The starting design was a 113-residue nanobody, modelled against a largely helical face of the LprI-like N-terminal domain-containing protein from Agrobacterium bohemicum.

Target sequence: MMILALVCPAGAANAQGVCGDAANQRAINECYGTLYKQADSQLQATYDSLRKKLTPEAATRLRDAQRAWVAYKENWCALQSSTVENGSMYPSVLAQCLTQLTNEQLERLTYQNTCVEDVDCWPKR

Starting nanobody: DVQLVESGGGLVQPGGSLRLSCAASESIGRNYVMAWYRQGPGEQRELVAVIFSSGRARYADSVKGRFTISRDNAKNMVYLLMSNLRPEDTAVYYCNRYEADPWGQGTQVTVSS

A model of the two together, with the target as the first chain:
């Protein structure tokens, strides 16, 4: 007997979200997966650009911090998605968590990439 | 490949206003950090404004208080509202994902009395 599928609008957390026009759970999963890949790709590009601008010491500190942040992101989102781990929603719940953390990190790195003569600017070459 | 099409440029008098638009060919603008750049005659391209996926923005010092960057993720659009325009704002304006290639054709803004 098929489990009664959730009949709420796509994306149980937010039907009007970024993937609000998706037709079913598979489409929701693909939509959020794509958004994560886009955020991740831009973070990688921004990290690479910033690392080249930083002094060698700051670039080393950034690399170490980014490695720790990746480990944090993976473990945190595994925990956050654990309640649906074996369900059809899992890929979208995981991707949304990963995207949120990735966009937060992207903002931090982009701020530093554009930072000029502020007390918060990291040392640059 | 993502294509970005800038529009809304034109000739305006000093003190005037324009709104530039940037349309992306795909939904990639929804979560990207997006930016407006400009390039004046014989000058290097310079960053004008950045908008994050959160909607938070940053601006070059030369345009703070006069320009506003915004986005409409449902329409996959980014905008630059330019107010109190000055002759030194004359340039070709480009929209792109922050620090990405390639560039579109841009849209010309000319501020002349």
């Amino acid at each position: 007997m098929m489990i009664l599928a959730l009949v709420c609008p796509a994306g149980a957390a937010n039907a009007q979200g970024v993937c609000g026009d998706a037709a079913n759970q598979r489409a929701i999963n693909e939509c959020y997966g794509t958004l994560y890949k886009q955020a991740d790709s831009q973070l990688q590009a921004t990290y690479d650009s910033l690392r080249k601008k930083l002094t060698p010491e700051a670039a080393t500190r950034l690399r170490d911090a980014q490695r720790a942040w990746v480990a944090y992101k993976e473990n945190w989102c595994a925990l956050q998605s654990s309640t649906v781990e074996n369900g059809s929603m899992y890929p979208s719940v995981l991707a949304q968590c990963l995207t949120q953390l990735t966009n937060e990190q992207l903002e931090r790195l982009t701020y530093q990439n554009t930072c000029v003569e502020d007390v918060d600017c990291w040392p640059k070459r | 490949d993502v294509q970005l099409v800038e529009s809304g440029g034109g000739l305006v008098q000093p003190g005037g206003s324009l709104r530039l638009s940037c349309a992306a060919s795909e939904s990639i603008g929804r979560n990207y950090v997006m930016a407006w750049y400009r390039q004046g005659p014989g000058e290097q391209r310079e960053l004008v404004a950045v908008i994050f996926s959160s909607g938070r923005a940053r601006y070059a010092d030369s345009v703070k208080g006069r320009f506003t960057i915004s986005r409409d993720n449902a329409k996959n659009m980014v905008y630059l509202l330019m107010s109190n325009l000055r002759p030194e704002d004359t340039a070709v304006y480009y929209c792109n994902r922050y620090e990405a290639d390639p560039w579109g054709q841009g849209t010309q803004v000319t501020v002349s009395s």

Residues are numbered sequentially along each chain, with no antibody scheme. The binder's CDR1 lay along target Leu35, Gln38 and Gln42, with the backbone of binder Val33 hydrogen-bonded to Gln42. CDR2 covered target Glu107, Thr110 and Tyr111, while CDR3 reached target Ser49, Asn113 and Thr114.

Every structure and outcome here was computed, and none was measured in a lab. Each design was built from, and compared with, the best one so far, called the reference.

## Design 1: I28T+F52S

Introducing I28T+F52S gave looser predicted binding. Binder Ile28 in CDR1 had rested against target Gln38, and Phe52 in CDR2 against target Glu107 and Thr110. With smaller, polar residues in their place, no reliable pose emerged. Lost nonpolar surface is a plausible cause, though neither mutation can be singled out.

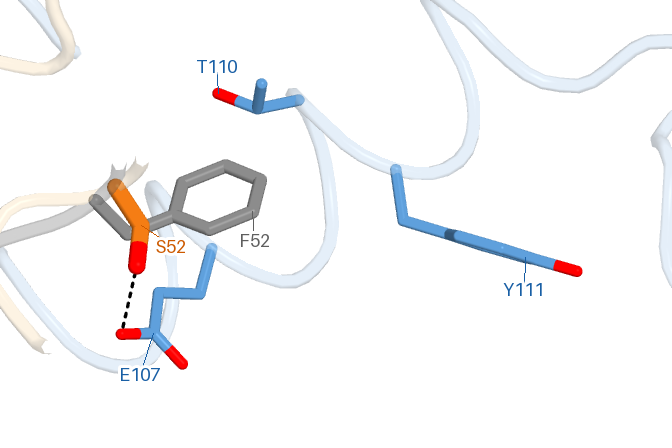
F52S beside target Glu107, Thr110 and Tyr111, with the old side chain gray, the new one orange and the target's residues blue. Dashes in these pictures mark polar contacts in a single prediction; the text counts only contacts that most of the models share.

## Design 2: Y98H

With Y98H, the nanobody was predicted to bind more loosely. Binder Tyr98 in CDR3 had lain against target Thr110, Asn113 and Thr114, and the histidine variant could not be placed with confidence. Its shorter, more polar ring may not span the same patch.

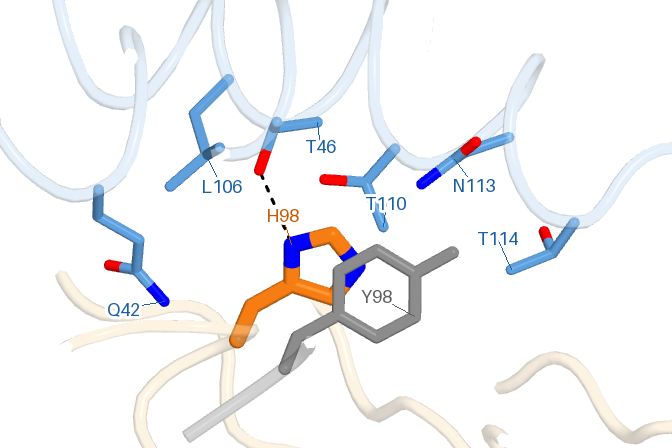
Y98H with target Gln42, Thr110, Asn113 and Thr114.

## Design 3: F52L

The modelled outcome of F52L was a loss. The binder's ring had covered target Glu107 and Thr110, and leucine left the pose uncertain. Since leucine is also hydrophobic, shape or reach probably mattered here.

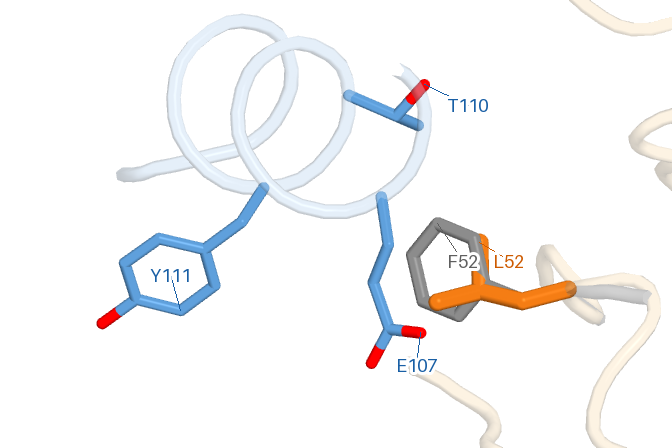
F52L, laid onto the earlier design's pose, with target Glu107, Thr110 and Tyr111.

## Design 4: V33H

Against the reference, V33H came out as a predicted loss. Binder Val33 had nestled against target Gln42 and Leu106, and no dependable pose was found with histidine. A bulky polar ring may have crowded this spot, disturbing the backbone hydrogen bond to Gln42.

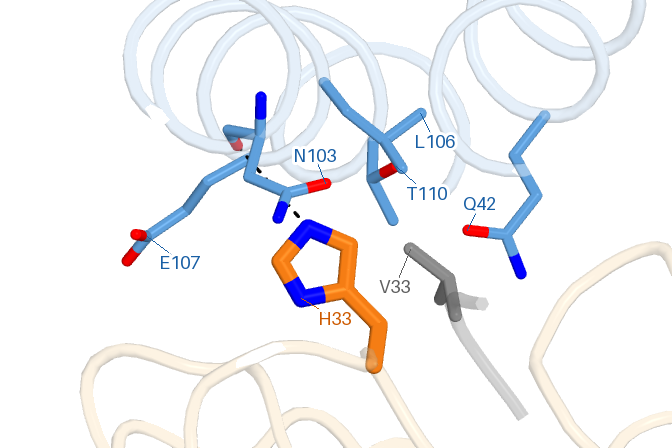
V33H among target Gln42, Asn103, Leu106 and Thr110.

## Design 5: R30P

R30P was probably indistinguishable from the reference in predicted binding. Proline touched target Val18 just as the CDR1 arginine had, suggesting that this contact needed no positive charge. The mutation was not kept.

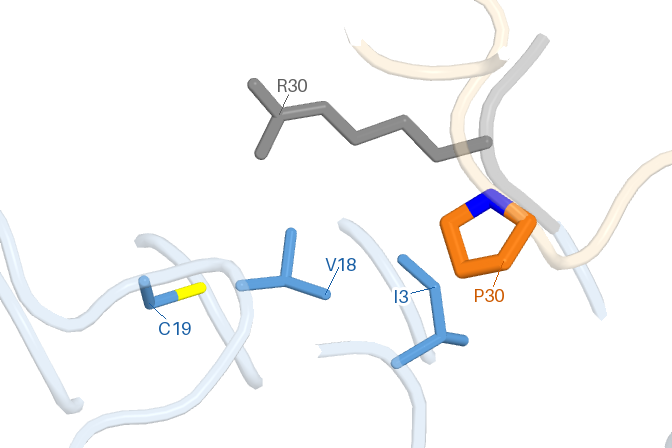
R30P near target Ile3, Val18 and Cys19.

## Design 6: R30F+V50S

Introducing R30F+V50S loosened predicted binding. Binder Arg30 had touched target Val18, while Val50 in CDR2 had only grazed target Thr110 and Thr114. The variant had no trustworthy pose, so the contacts cannot say whether the added ring or the lost valine was responsible.

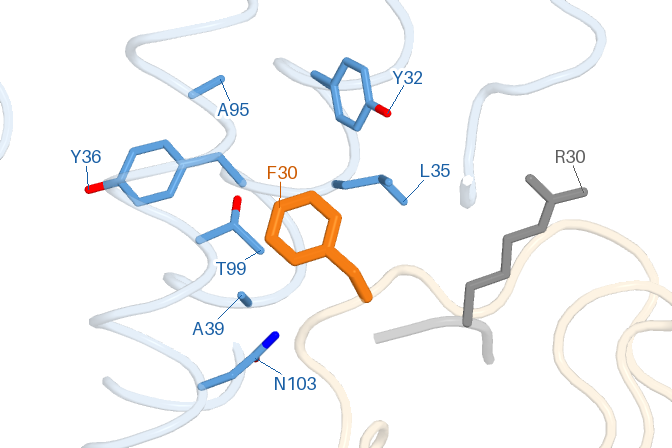
R30F, laid onto the earlier design's pose, with target residues including Leu35, Tyr36, Thr99 and Asn103.

## Design 7: S53N

With S53N, the nanobody was expected to bind much like the reference. Binder Ser53 in CDR2 had brushed target Asn103, and the longer asparagine made fuller contact. That brought no evident benefit, and the starting design remained the reference.

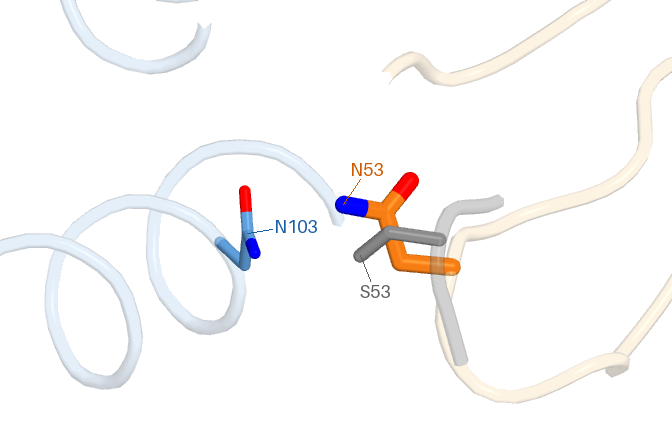
S53N next to target Asn103.

## Design 8: A100L

The modelled outcome of A100L was a large improvement. Binder Ala100 in CDR3 had made no consistent contact, whereas leucine reached target Gln42. The pose shifted, and binder Tyr98 gained a backbone hydrogen bond to Gln42 while losing its packing against target Asn113.

Glutamine has a nonpolar stretch beneath its amide, and leucine probably covered it while helping to seat the loop. This design became the reference.

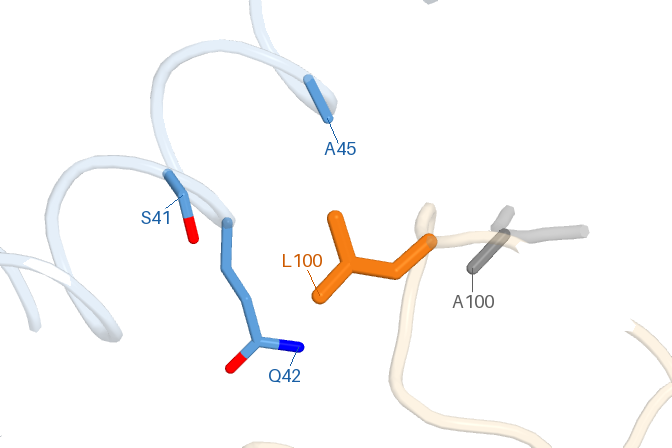
A100L beside target Ser41, Gln42 and Ala45.

## Design 9: E99A+L100A

Against the new reference, E99A+L100A was a large predicted loss. Binder Glu99 had lain against target Ala45 and Thr46 and hydrogen-bonded to Asn113, while Leu100 covered target Gln42. With alanines, no convincing pose remained. Undoing A100L probably explains much of this, leaving the cost of E99A unknown.

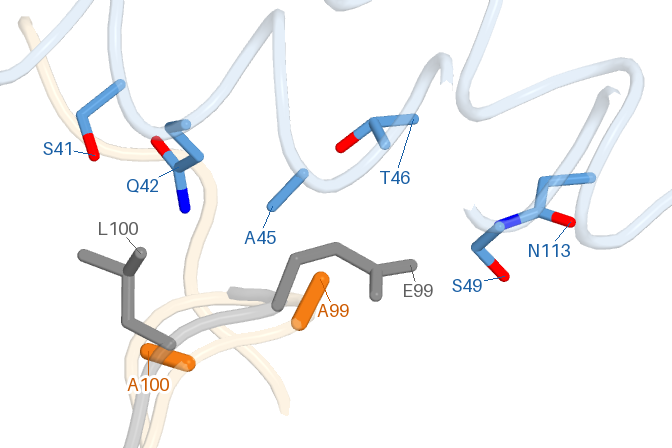
E99A+L100A with target Gln42, Ala45, Thr46 and Asn113.

## Design 10: Y98F+E99R

Y98F+E99R looked far looser than the reference in the prediction. Binder Phe98 kept the backbone bond to target Gln42 and the contact with Thr110, but lacked the hydroxyl that had bonded to Asn113. Binder Arg99 stayed against target Ala45 and Thr46, trading glutamate's bond to Asn113 for one to Thr46.

New CDR1 contacts with target Leu35, Thr99 and Asn103 did not compensate. Releasing Asn113 may have been costly, but the mutations were not tested separately.

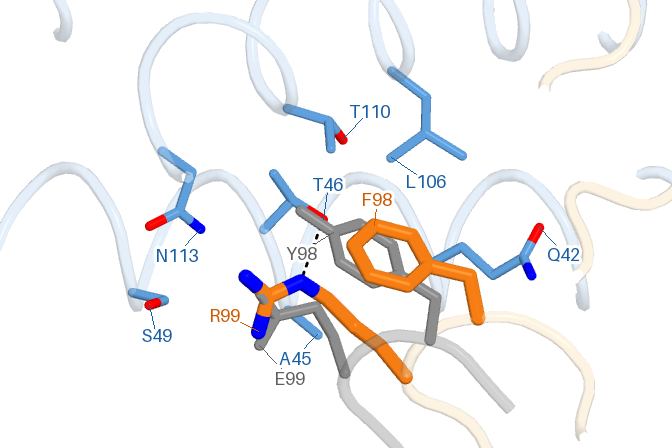
Y98F+E99R with target Gln42, Thr46, Thr110 and Asn113.

## Design 11: R56D

Introducing R56D weakened predicted binding. Binder Arg56 in CDR2 had formed a salt bridge with target Glu107. Aspartate put a negative charge near that glutamate, presumably turning attraction into repulsion.

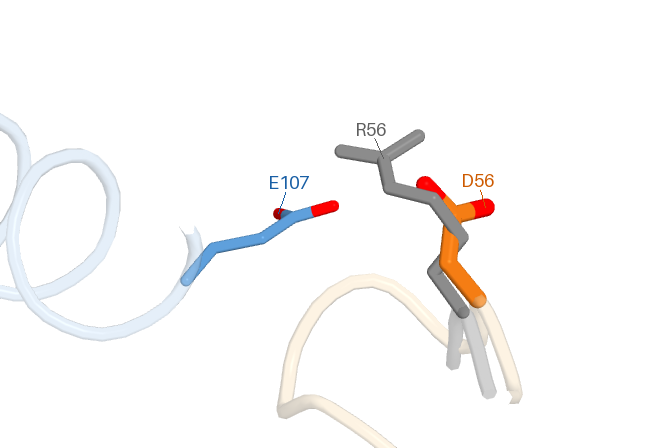
R56D facing target Glu107.

## Design 12: L100Y

With L100Y, the nanobody was predicted to bind far more loosely. Tyrosine lay against target Ser41 instead of Gln42, and binder Asn31 lost contact with target Leu35. Alanine had apparently been too short for this position, and tyrosine seemed too long or rigid.

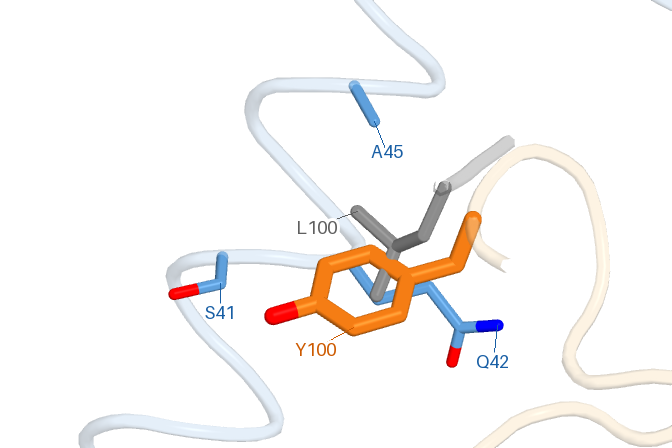
L100Y beside target Ser41, Gln42 and Ala45.

## Design 13: F52M

The modelled outcome of F52M was an improvement. Binder Met52 touched target Glu107 and Thr110 just as phenylalanine had, so the contacts alone do not explain the gain. Its flexible, unbranched chain may follow the helix surface better than a rigid ring or a forked leucine. This design, carrying A100L+F52M, became the reference.

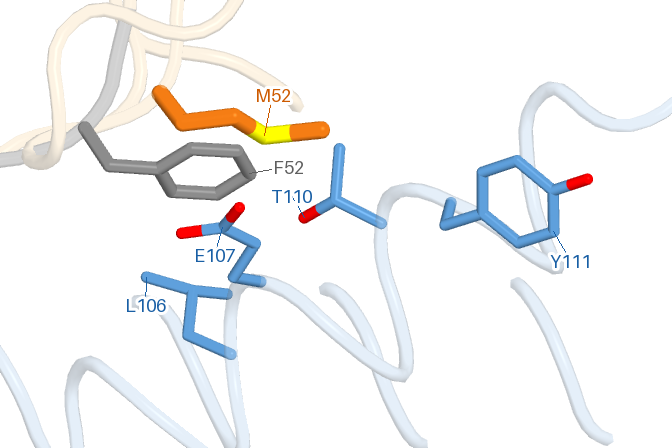
F52M with target Leu106, Glu107, Thr110 and Tyr111.

## Design 14: Y98S

Against that reference, Y98S was a large predicted loss. Binder Tyr98 had covered target Thr110 and Thr114, and hydrogen-bonded to Asn113 and, through its backbone, Gln42. Serine gave no credible pose. It has a hydroxyl too, but presumably needed the ring's reach and surface.

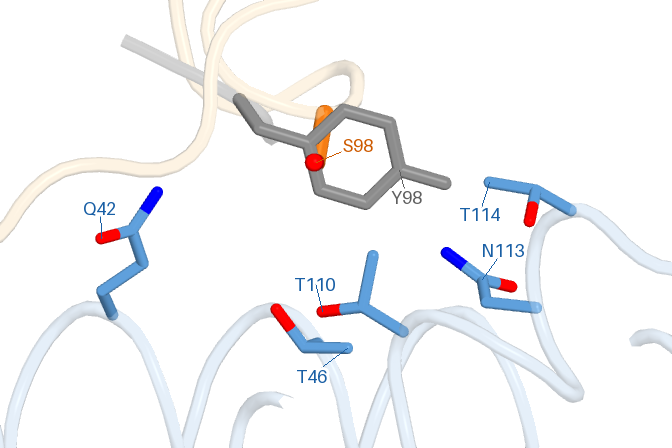
Y98S with target Gln42, Thr110, Asn113 and Thr114.

## Design 15: Y32F+E99L

Y32F+E99L looked tighter than the reference in the prediction. Binder Tyr32 had touched target Gln38 and Gln42. Phenylalanine extended this to Leu35 and Ala39, and its backbone hydrogen-bonded to target Asn103. Binder Leu99 gave up glutamate's bonds to target Ser49 and Asn113 and lay against Ala45 and Thr46.

Elsewhere, binder Ser27 reached target Val18, Val33 reached target Thr110 and Met52 reached target Tyr111, while Tyr98 left target Thr114. Shedding polar groups may have let the loops settle closer, though neither mutation can take the credit alone. Both joined the reference.

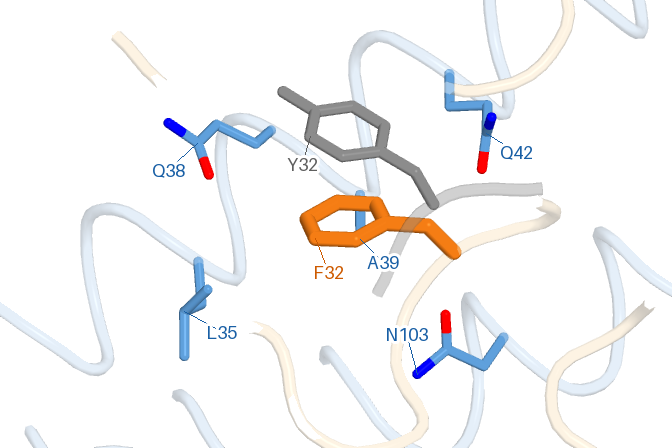
Y32F among target Leu35, Gln38, Ala39, Gln42 and Asn103.

## Design 16: I28P+M52L

Introducing I28P+M52L gave far looser predicted binding. Binder Ile28 had only skimmed target Val18, and proline touched Leu35 instead. Binder Leu52 kept target Glu107 and Thr110 but lost Tyr111, although binder Arg58 gained a bond to that tyrosine's backbone.

Binder Ser27 also left target Val18, and Asn31 and Phe32 lost their bonds to target Asn103. Proline may have reshaped CDR1, and leucine had already fared poorly at position 52, so either could have contributed.

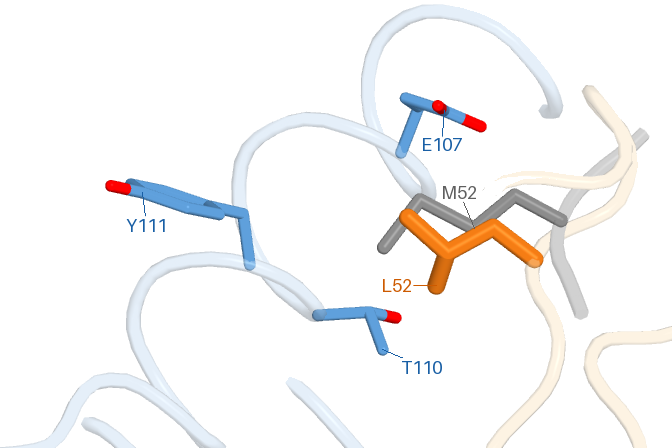
M52L beside target Glu107, Thr110 and Tyr111.

## What the predictions favor

The best overall was design 15, carrying Y32F+F52M+E99L+A100L. Its interface was modelled with confidence, and its predicted binding was far better than the starting design's.

Final nanobody: DVQLVESGGGLVQPGGSLRLSCAASESIGRNFVMAWYRQGPGEQRELVAVIMSSGRARYADSVKGRFTISRDNAKNMVYLLMSNLRPEDTAVYYCNRYLLDPWGQGTQVTVSS

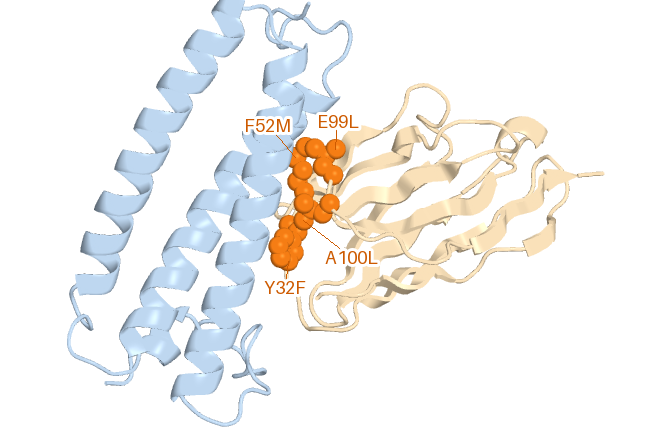
The final complex, with the target pale blue, the binder pale orange and the side chains that differ from the start as orange spheres.

The predictions favored a binder that surrounded target Gln42, with backbone hydrogen bonds from Val33 and Tyr98 and a leucine at position 100. They preferred tyrosine at binder position 98, covering target Thr110 and bonding to Asn113, and methionine at 52, lying across target Glu107, Thr110 and Tyr111. Binder Phe32 and Leu99 were favored as a pair, covering the helix from target Leu35 to Thr46.

Polar contacts completed the interface, from binder Asn31 to target Asn103, Ser54 to target Glu107 and Arg58 to target Thr114. Arginine beat aspartate at binder position 56, although in the final model it rested on target Tyr111 without its earlier salt bridge.

On the binder, the predictions argued against a negative charge near target Glu107, histidine at 33, leucine at 52, smaller residues at 98, and alanine or tyrosine at 100. Overall, they favored nonpolar side chains closely fitted to the helices, with the hydrogen bonds to target Gln42, Asn103 and Asn113 preserved.